Mutating a minibinder against the phosphocarrier protein HPr

The target is the phosphocarrier protein HPr from the Terrabacteria group: MRRFTYIVTDEMGIHARPAGALAREARKYSSRVTISAKGASKSAKDVFGLLGMGITRGMEITVSCEGPDEKQAAQELESFMERNL

The starting binder has 93 residues: QKLMTEKEAEELIDLMVETFEESEDIDAKIKAAIKFLKTLFKENPENYRRLRDVFDEEKGKMSPEMRDKIGKVLEKAVEEAEKELKKEAKKKQ

Folding the sequences together gives this model.
Amino acid sequence: MRRFTYIVTDEMGIHARPAGALAREARKYSSRVTISAKGASKSAKDVFGLLGMGITRGMEITVSCEGPDEKQAAQELESFMERNL
Amino acid sequence: QKLMTEKEAEELIDLMVETFEESEDIDAKIKAAIKFLKTLFKENPENYRRLRDVFDEEKGKMSPEMRDKIGKVLEKAVEEAEKELKKEAKKKQ
């Protein structure tokens, strides 16, 4: 398992556009990708569950990748979040 | 309670189309969408009207099956939101 934290900088937090983009990026990897915040956890591939978490600007989220490509997934997803969130 | 913009509504409709075009776990995806939309409509009931107007404008770009699917999701979510708001108002009496 590979894990990283990220502090959301987008003024609107994780809204429909970045949530959809994150789900598309996560689908490139066979690993399970889990977003954790506010005591809840959702798959990054469950876009509506992710939206329902209410993740706002300044919130720290934890991203966990577990699977055969977990190292690449975590590395690429961290870079993706820096560019898009 | 902030009213979503027209652009945000367009993005959410597009997200539903993209998500529901995939056949895997469609029932789970629909259920998750209803749950999220219910919360959105409870926070500001005018979000339903905004999203509905955008959906009606974009209907011509969808298959009949997709139009039916999204329309039912929107109506179920607003119905549940209104029911919950009514219950919450009665508890405060």

Every structure and effect described here comes from comparing computed predictions, and none was measured.

Is L15K likely to hurt the interaction? In the starting binder, our template until a mutant beats it, L15 rests against the target's A16, V47 and F48. Yes, binding is predicted to fall sharply. The mutant has no reliable placement on HPr, probably because lysine brings a charge into a hydrophobic patch that suits leucine.

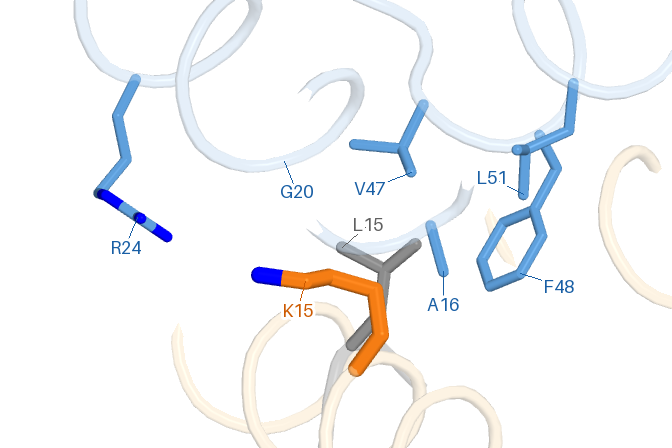
L15K beside the target's A16, V47, F48 and L51, with the old side chain gray, the new one orange and target residues blue. Only one of the repeated predictions is pictured each time, with dashes for its possible hydrogen bonds; the text counts only contacts that most of the models share.

Does E11K enhance binding? The binder's E11 lies against the target's R17 and forms a salt bridge with it. No, it greatly reduces predicted binding, and the position of the binder becomes uncertain. Reversing the charge likely turns attraction to the arginine into repulsion.

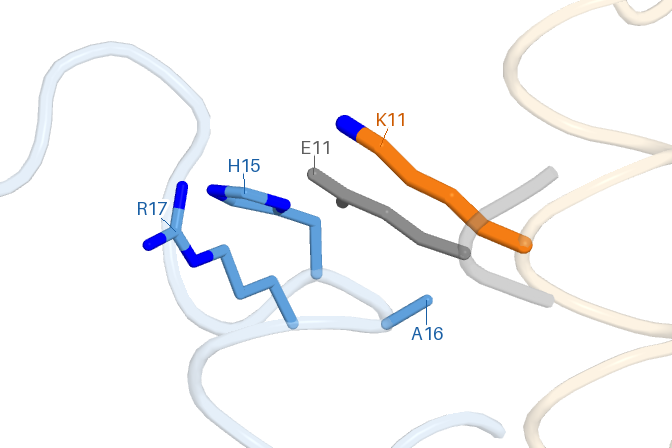
E11K with the target's H15, A16 and R17.

What does L12M/K29M/A33D do to affinity? The binder's L12 grazes the target's A16, F48 and L51, K29 grazes F48, and A33 sits against that same ring. Predicted affinity drops steeply, and no dependable complex emerges. Aspartate pressed against an aromatic ring is a plausible cause, though either methionine could contribute.

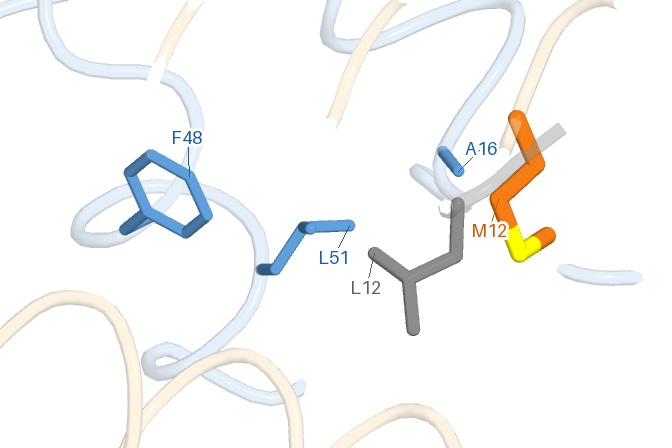
L12M with the target's A16, F48 and L51.

Would E11D/T19V bind better or worse than the template? The binder's E11 pairs with the target's R17, and T19 touches its F48. Better, the prediction says, so this mutant becomes the template. D11 keeps the salt bridge with less packing, and V19 keeps the F48 contact. The binder's K7 now lies near R17, its L15 eases off F48, and its E22 loses a salt bridge to the target's R27. Swapping threonine's hydroxyl for a methyl may suit the nonpolar ring, but neither mutation is tested alone.

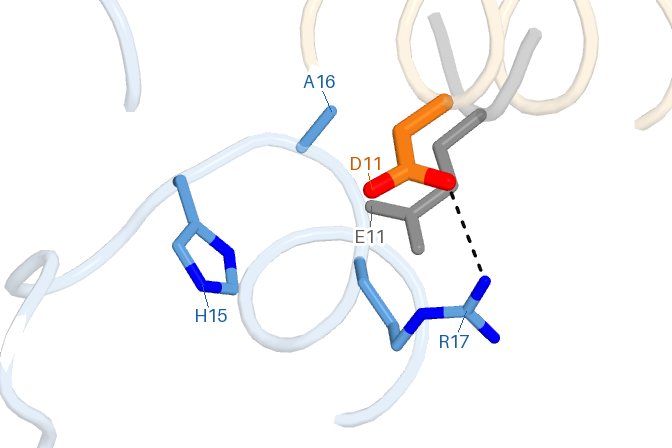
E11D with the target's H15, A16 and R17.

How would you describe the impact of L15A/E18D/A33I? The template's L15 contacts the target's A16 and V47, E18 forms a salt bridge with R24, and A33 meets F48. Strongly negative, by prediction. D18 still pairs with R24, and both A15 and I33 touch F48, but position 15 no longer reaches A16 or V47. The binder's L12 moves onto the target's A16 and F48, while its F36 leaves G52. Alanine may be too small to fill the space leucine occupied.

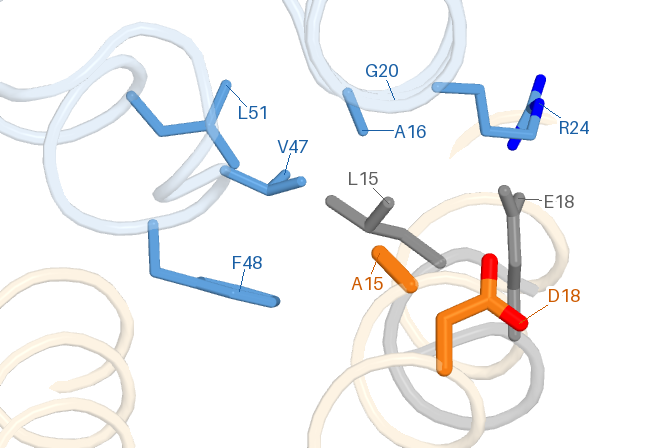
L15A and E18D with the target's A16, R24, V47 and F48.

Should we expect A33I/M66V to hurt? The binder's A33 sits against the target's F48, while M66, in the fourth helix, has no lasting contact with HPr. Yes, predicted binding is weaker. I33 touches F48, as the binder's L12 and L15 now do, and V66 stays off the target. These contacts do not explain the loss, which could come from either mutation.

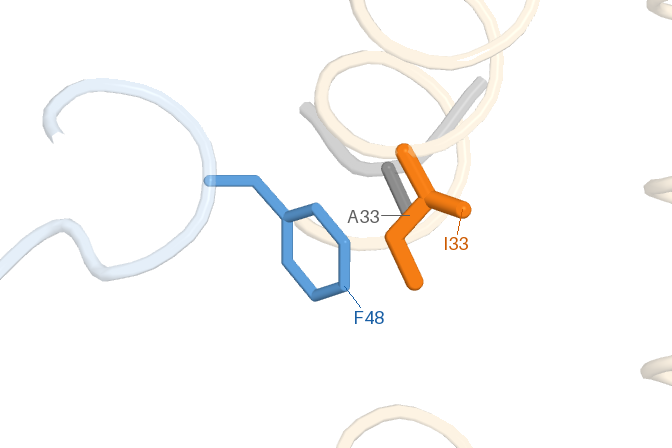
A33I with the target's F48.

Does L15V/A33W strengthen binding? The binder's L15 leans on the target's A16 and V47, and A33 on its F48. No, modelled binding is far weaker, with no trustworthy arrangement of the two proteins. Valine has less reach than leucine, and tryptophan may crowd F48, so both are suspects.

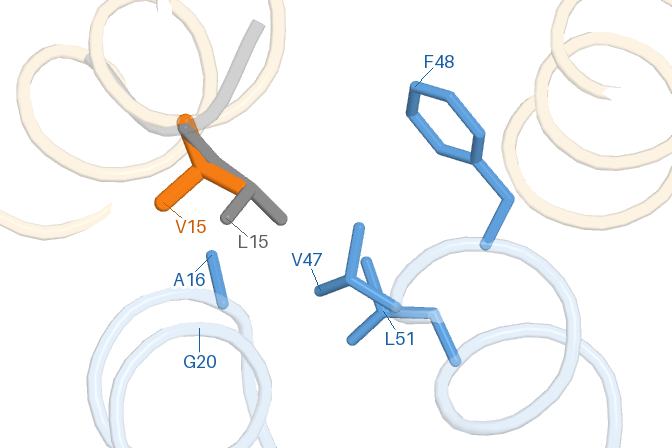
L15V with the target's A16, V47, F48 and L51.

How does L15F/E18S affect affinity? The binder's L15 covers the target's A16 and V47, and E18 pairs with its R24. Predicted affinity decreases greatly, and the binder finds no convincing position. Phenylalanine may be the wrong shape for the leucine's site, and serine cannot form the salt bridge.

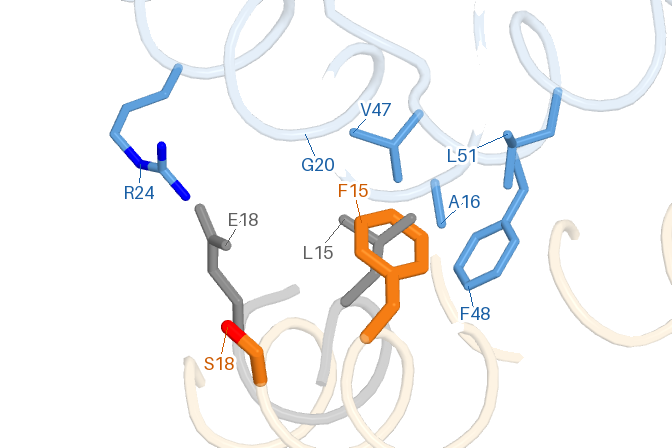
L15F and E18S with the target's A16, R24, V47 and F48.

If I am choosing between L15S/E22N/A33R and the template, which should bind better? The binder's L15 meets the target's A16 and V47, E22 only brushes R27, and A33 meets F48. The template, by a wide predicted margin. The mutant docks differently: S15 and N22 make no persistent contacts, while R33 lies against the target's I7 and forms a salt bridge with its E60. Making two nonpolar contact residues polar probably undermines the original binding face.

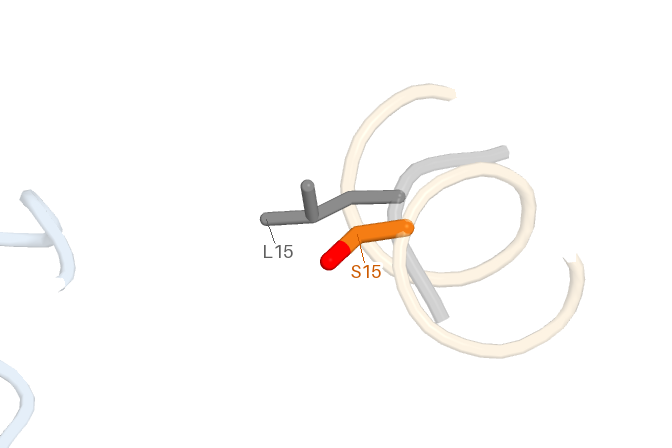
L15S, with the old binder laid onto the new pose and no target residue close enough to draw.

What is the impact of L12W/E18K/A32G? The binder's L12 lightly touches the target's A16, F48 and L51, E18 pairs with R24, and A32 skims D46 and F48. Very negative, the prediction suggests, and the complex is too uncertain to show new contacts. Tryptophan could be too bulky, lysine could repel R24, and glycine could loosen the second helix.

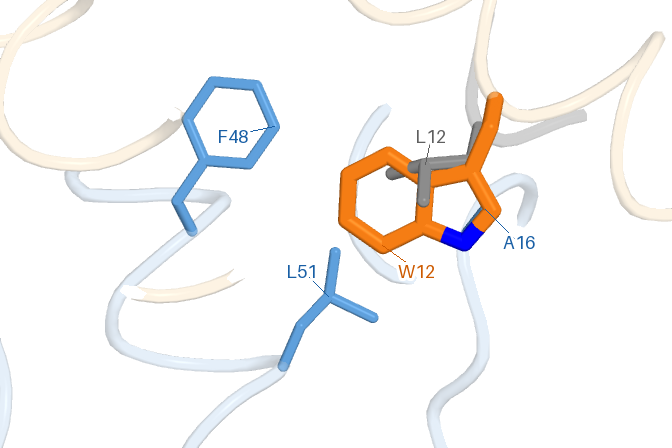
L12W with the target's A16, F48 and L51.

Is K7W likely to harm the interaction? The binder's K7 sits near the target's R17, one positive charge beside another. No, predicted binding stays about the same, and the template is kept. W7 removes the charge pairing and settles against the target's M12 and H15. Apparently neither matters much at this edge of the interface.

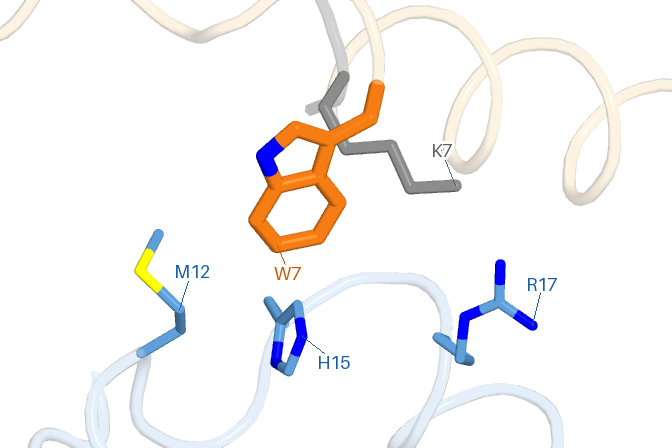
K7W with the target's M12, H15 and R17.

Does T5P improve binding? The binder's T5 lies in the loop before the first helix and makes no regular contact with HPr. Yes, it enhances predicted binding, and the mutant becomes the template. P5 stays off the target too, but the binder's E8 now lies against the target's H15 and hydrogen bonds to both H15 and the backbone of A16. Proline may stiffen the entry into the helix and so position E8.

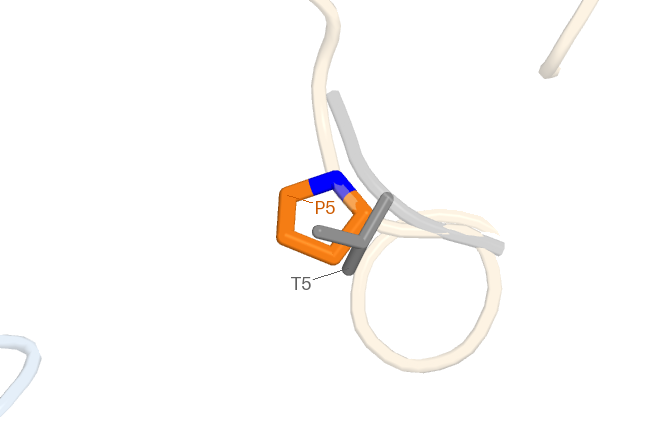
T5P, with no target residue close enough to draw.

What happens to affinity with L15V/A33P/F36W? In this template, L15 contacts the target's A16, V47 and F48, A33 contacts F48, and F36 contacts F48 and L51. Computed affinity falls a long way. W36 keeps both contacts and adds a hydrogen bond to the backbone of L51, and P33 still meets F48, but V15 reaches only V47. The binder's V19 leaves F48 as its L12 moves onto it. Poorer filling at 15 and a proline straining the second helix could both outweigh the new bond.

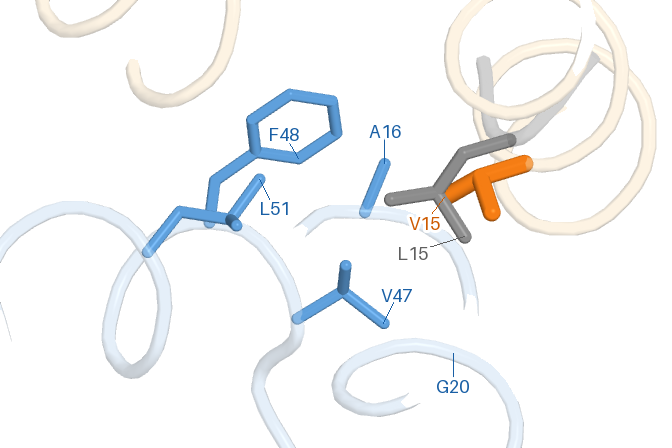
L15V with the target's A16, V47, F48 and L51.

Would L12R/L15F/F36Y be a better or worse binder to order than the template? The binder's L12 touches the target's A16, L15 spans A16, V47 and F48, and F36 rests on F48 and L51. Much worse, as modelled, with no credible docking position. The mutant adds a charge, a bulky ring and a hydroxyl to a close-fitting nonpolar surface, and any of them might disrupt it.

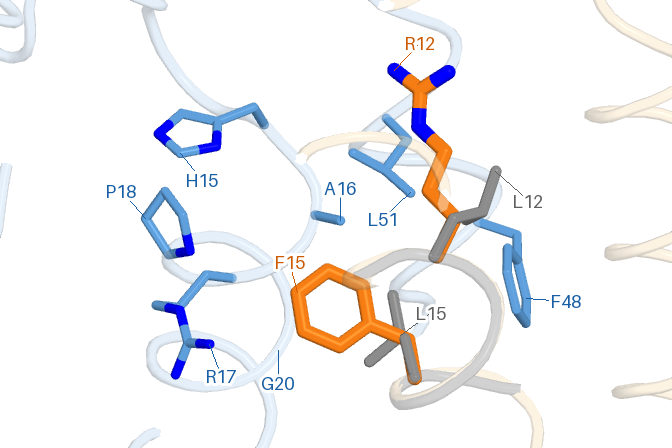
L15F and L12R, with the mutant laid onto the earlier design's pose, beside the target's A16, R17, F48 and L51.

How would you rate the impact of A32S/A33I/D68A? The binder's A32 skims the target's D46 and F48, A33 touches F48, and D68 has no consistent contact with HPr. Positive, by prediction, and this mutant becomes the template. S32 hydrogen bonds to D46, both S32 and I33 lie against F48, and A68 stays off the target. The target's R17 loses its salt bridge to the binder's D11, and also the nearby positive charge of K7. The serine's bond is a plausible source of the gain, but no mutant isolates it, and I33 also appeared in two weaker mutants.

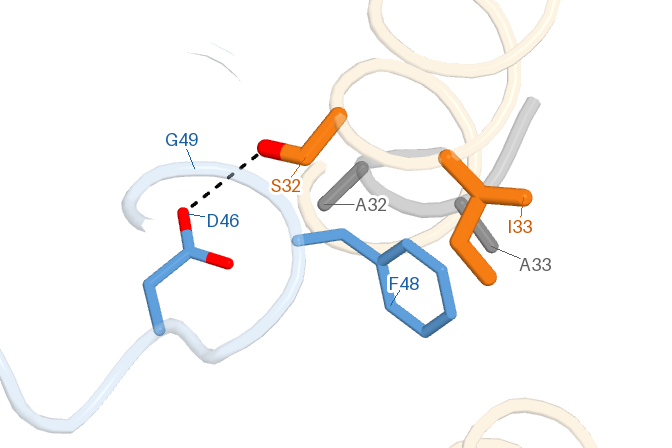
A32S and A33I with the target's D46, F48 and G49.

Might K69S/K92N hurt the interaction? Both lysines lie in the binder's fourth helix, and neither keeps a contact with HPr. Yes, and the predicted loss is large. The new residues also stay off the target, and the binder's E8 gains a contact with the target's M12. The contacts leave this result unexplained.

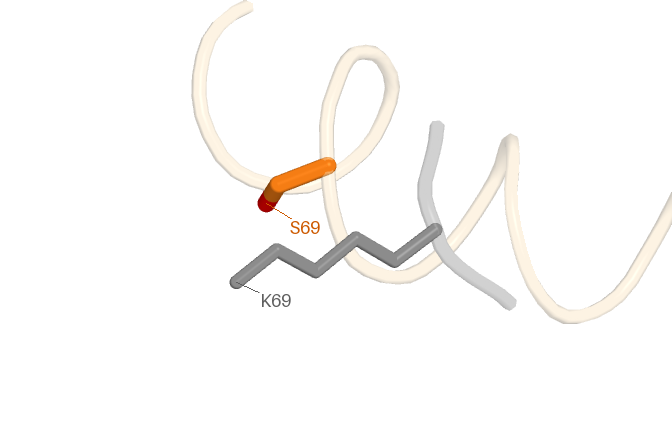
K69S, with the old binder laid onto the new pose and no target residue close enough to draw.

Does I26L enhance binding? The binder's I26, in the second helix, has no stable contact with HPr. No, predicted binding is essentially unaltered, so the template stays. L26 makes no such contact either, and a swap between similar side chains away from the target probably changes little.

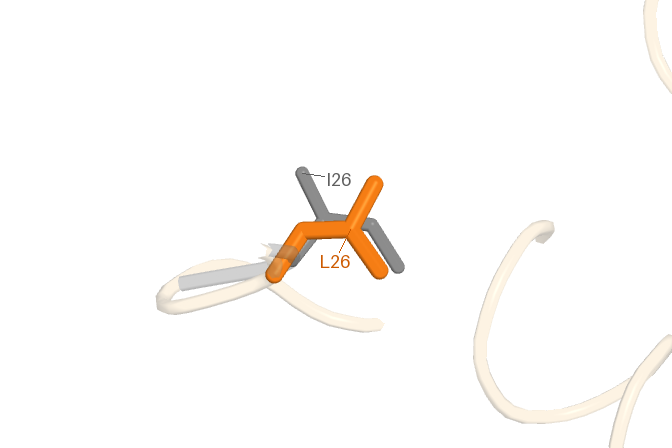
I26L, with no target residue close enough to draw.

Which design comes out best? It is the one carrying T5P/E11D/T19V/A32S/A33I/D68A, which has a confidently modelled interface and is predicted to bind far better than the starting binder: QKLMPEKEAEDLIDLMVEVFEESEDIDAKIKSIIKFLKTLFKENPENYRRLRDVFDEEKGKMSPEMRAKIGKVLEKAVEEAEKELKKEAKKKQ

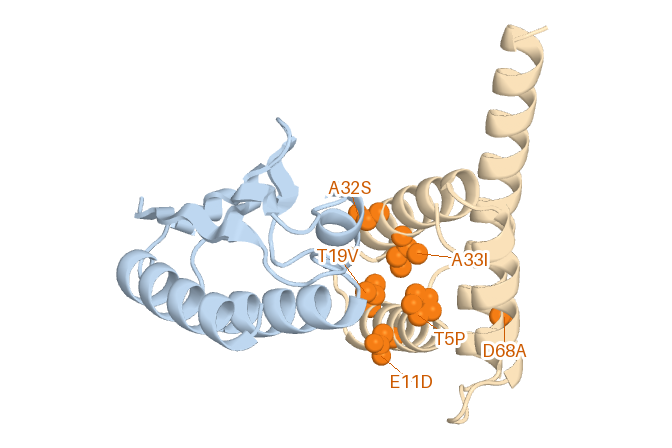
The whole final complex, with the target pale blue, the binder pale orange and side chains that differ from the start as orange spheres.

So what does HPr want from a binder? The predictions favor a snug nonpolar surface around the target's F48 and nearby A16, V47 and L51, supplied by the binder's L12, L15, M16, V19, I33 and F36. Leucine at 15 has the most support: every mutant replacing it fares far worse, although only lysine is tested alone.

Around that core, the predictions favor polar partners: glutamate at binder position 8 for the target's H15 and A16 backbone, apparently helped by proline at 5, glutamate at 18 for R24, and serine at 32 for D46. An acidic residue suits position 11, though the best design does without its salt bridge to R17.

They argue against lysine at binder positions 11 and 15. On the weaker evidence of combined mutations, they also discourage a positive charge at 18, charged or very bulky residues at 12 and 33, proline at 33, and replacing the distant K69 and K92 together.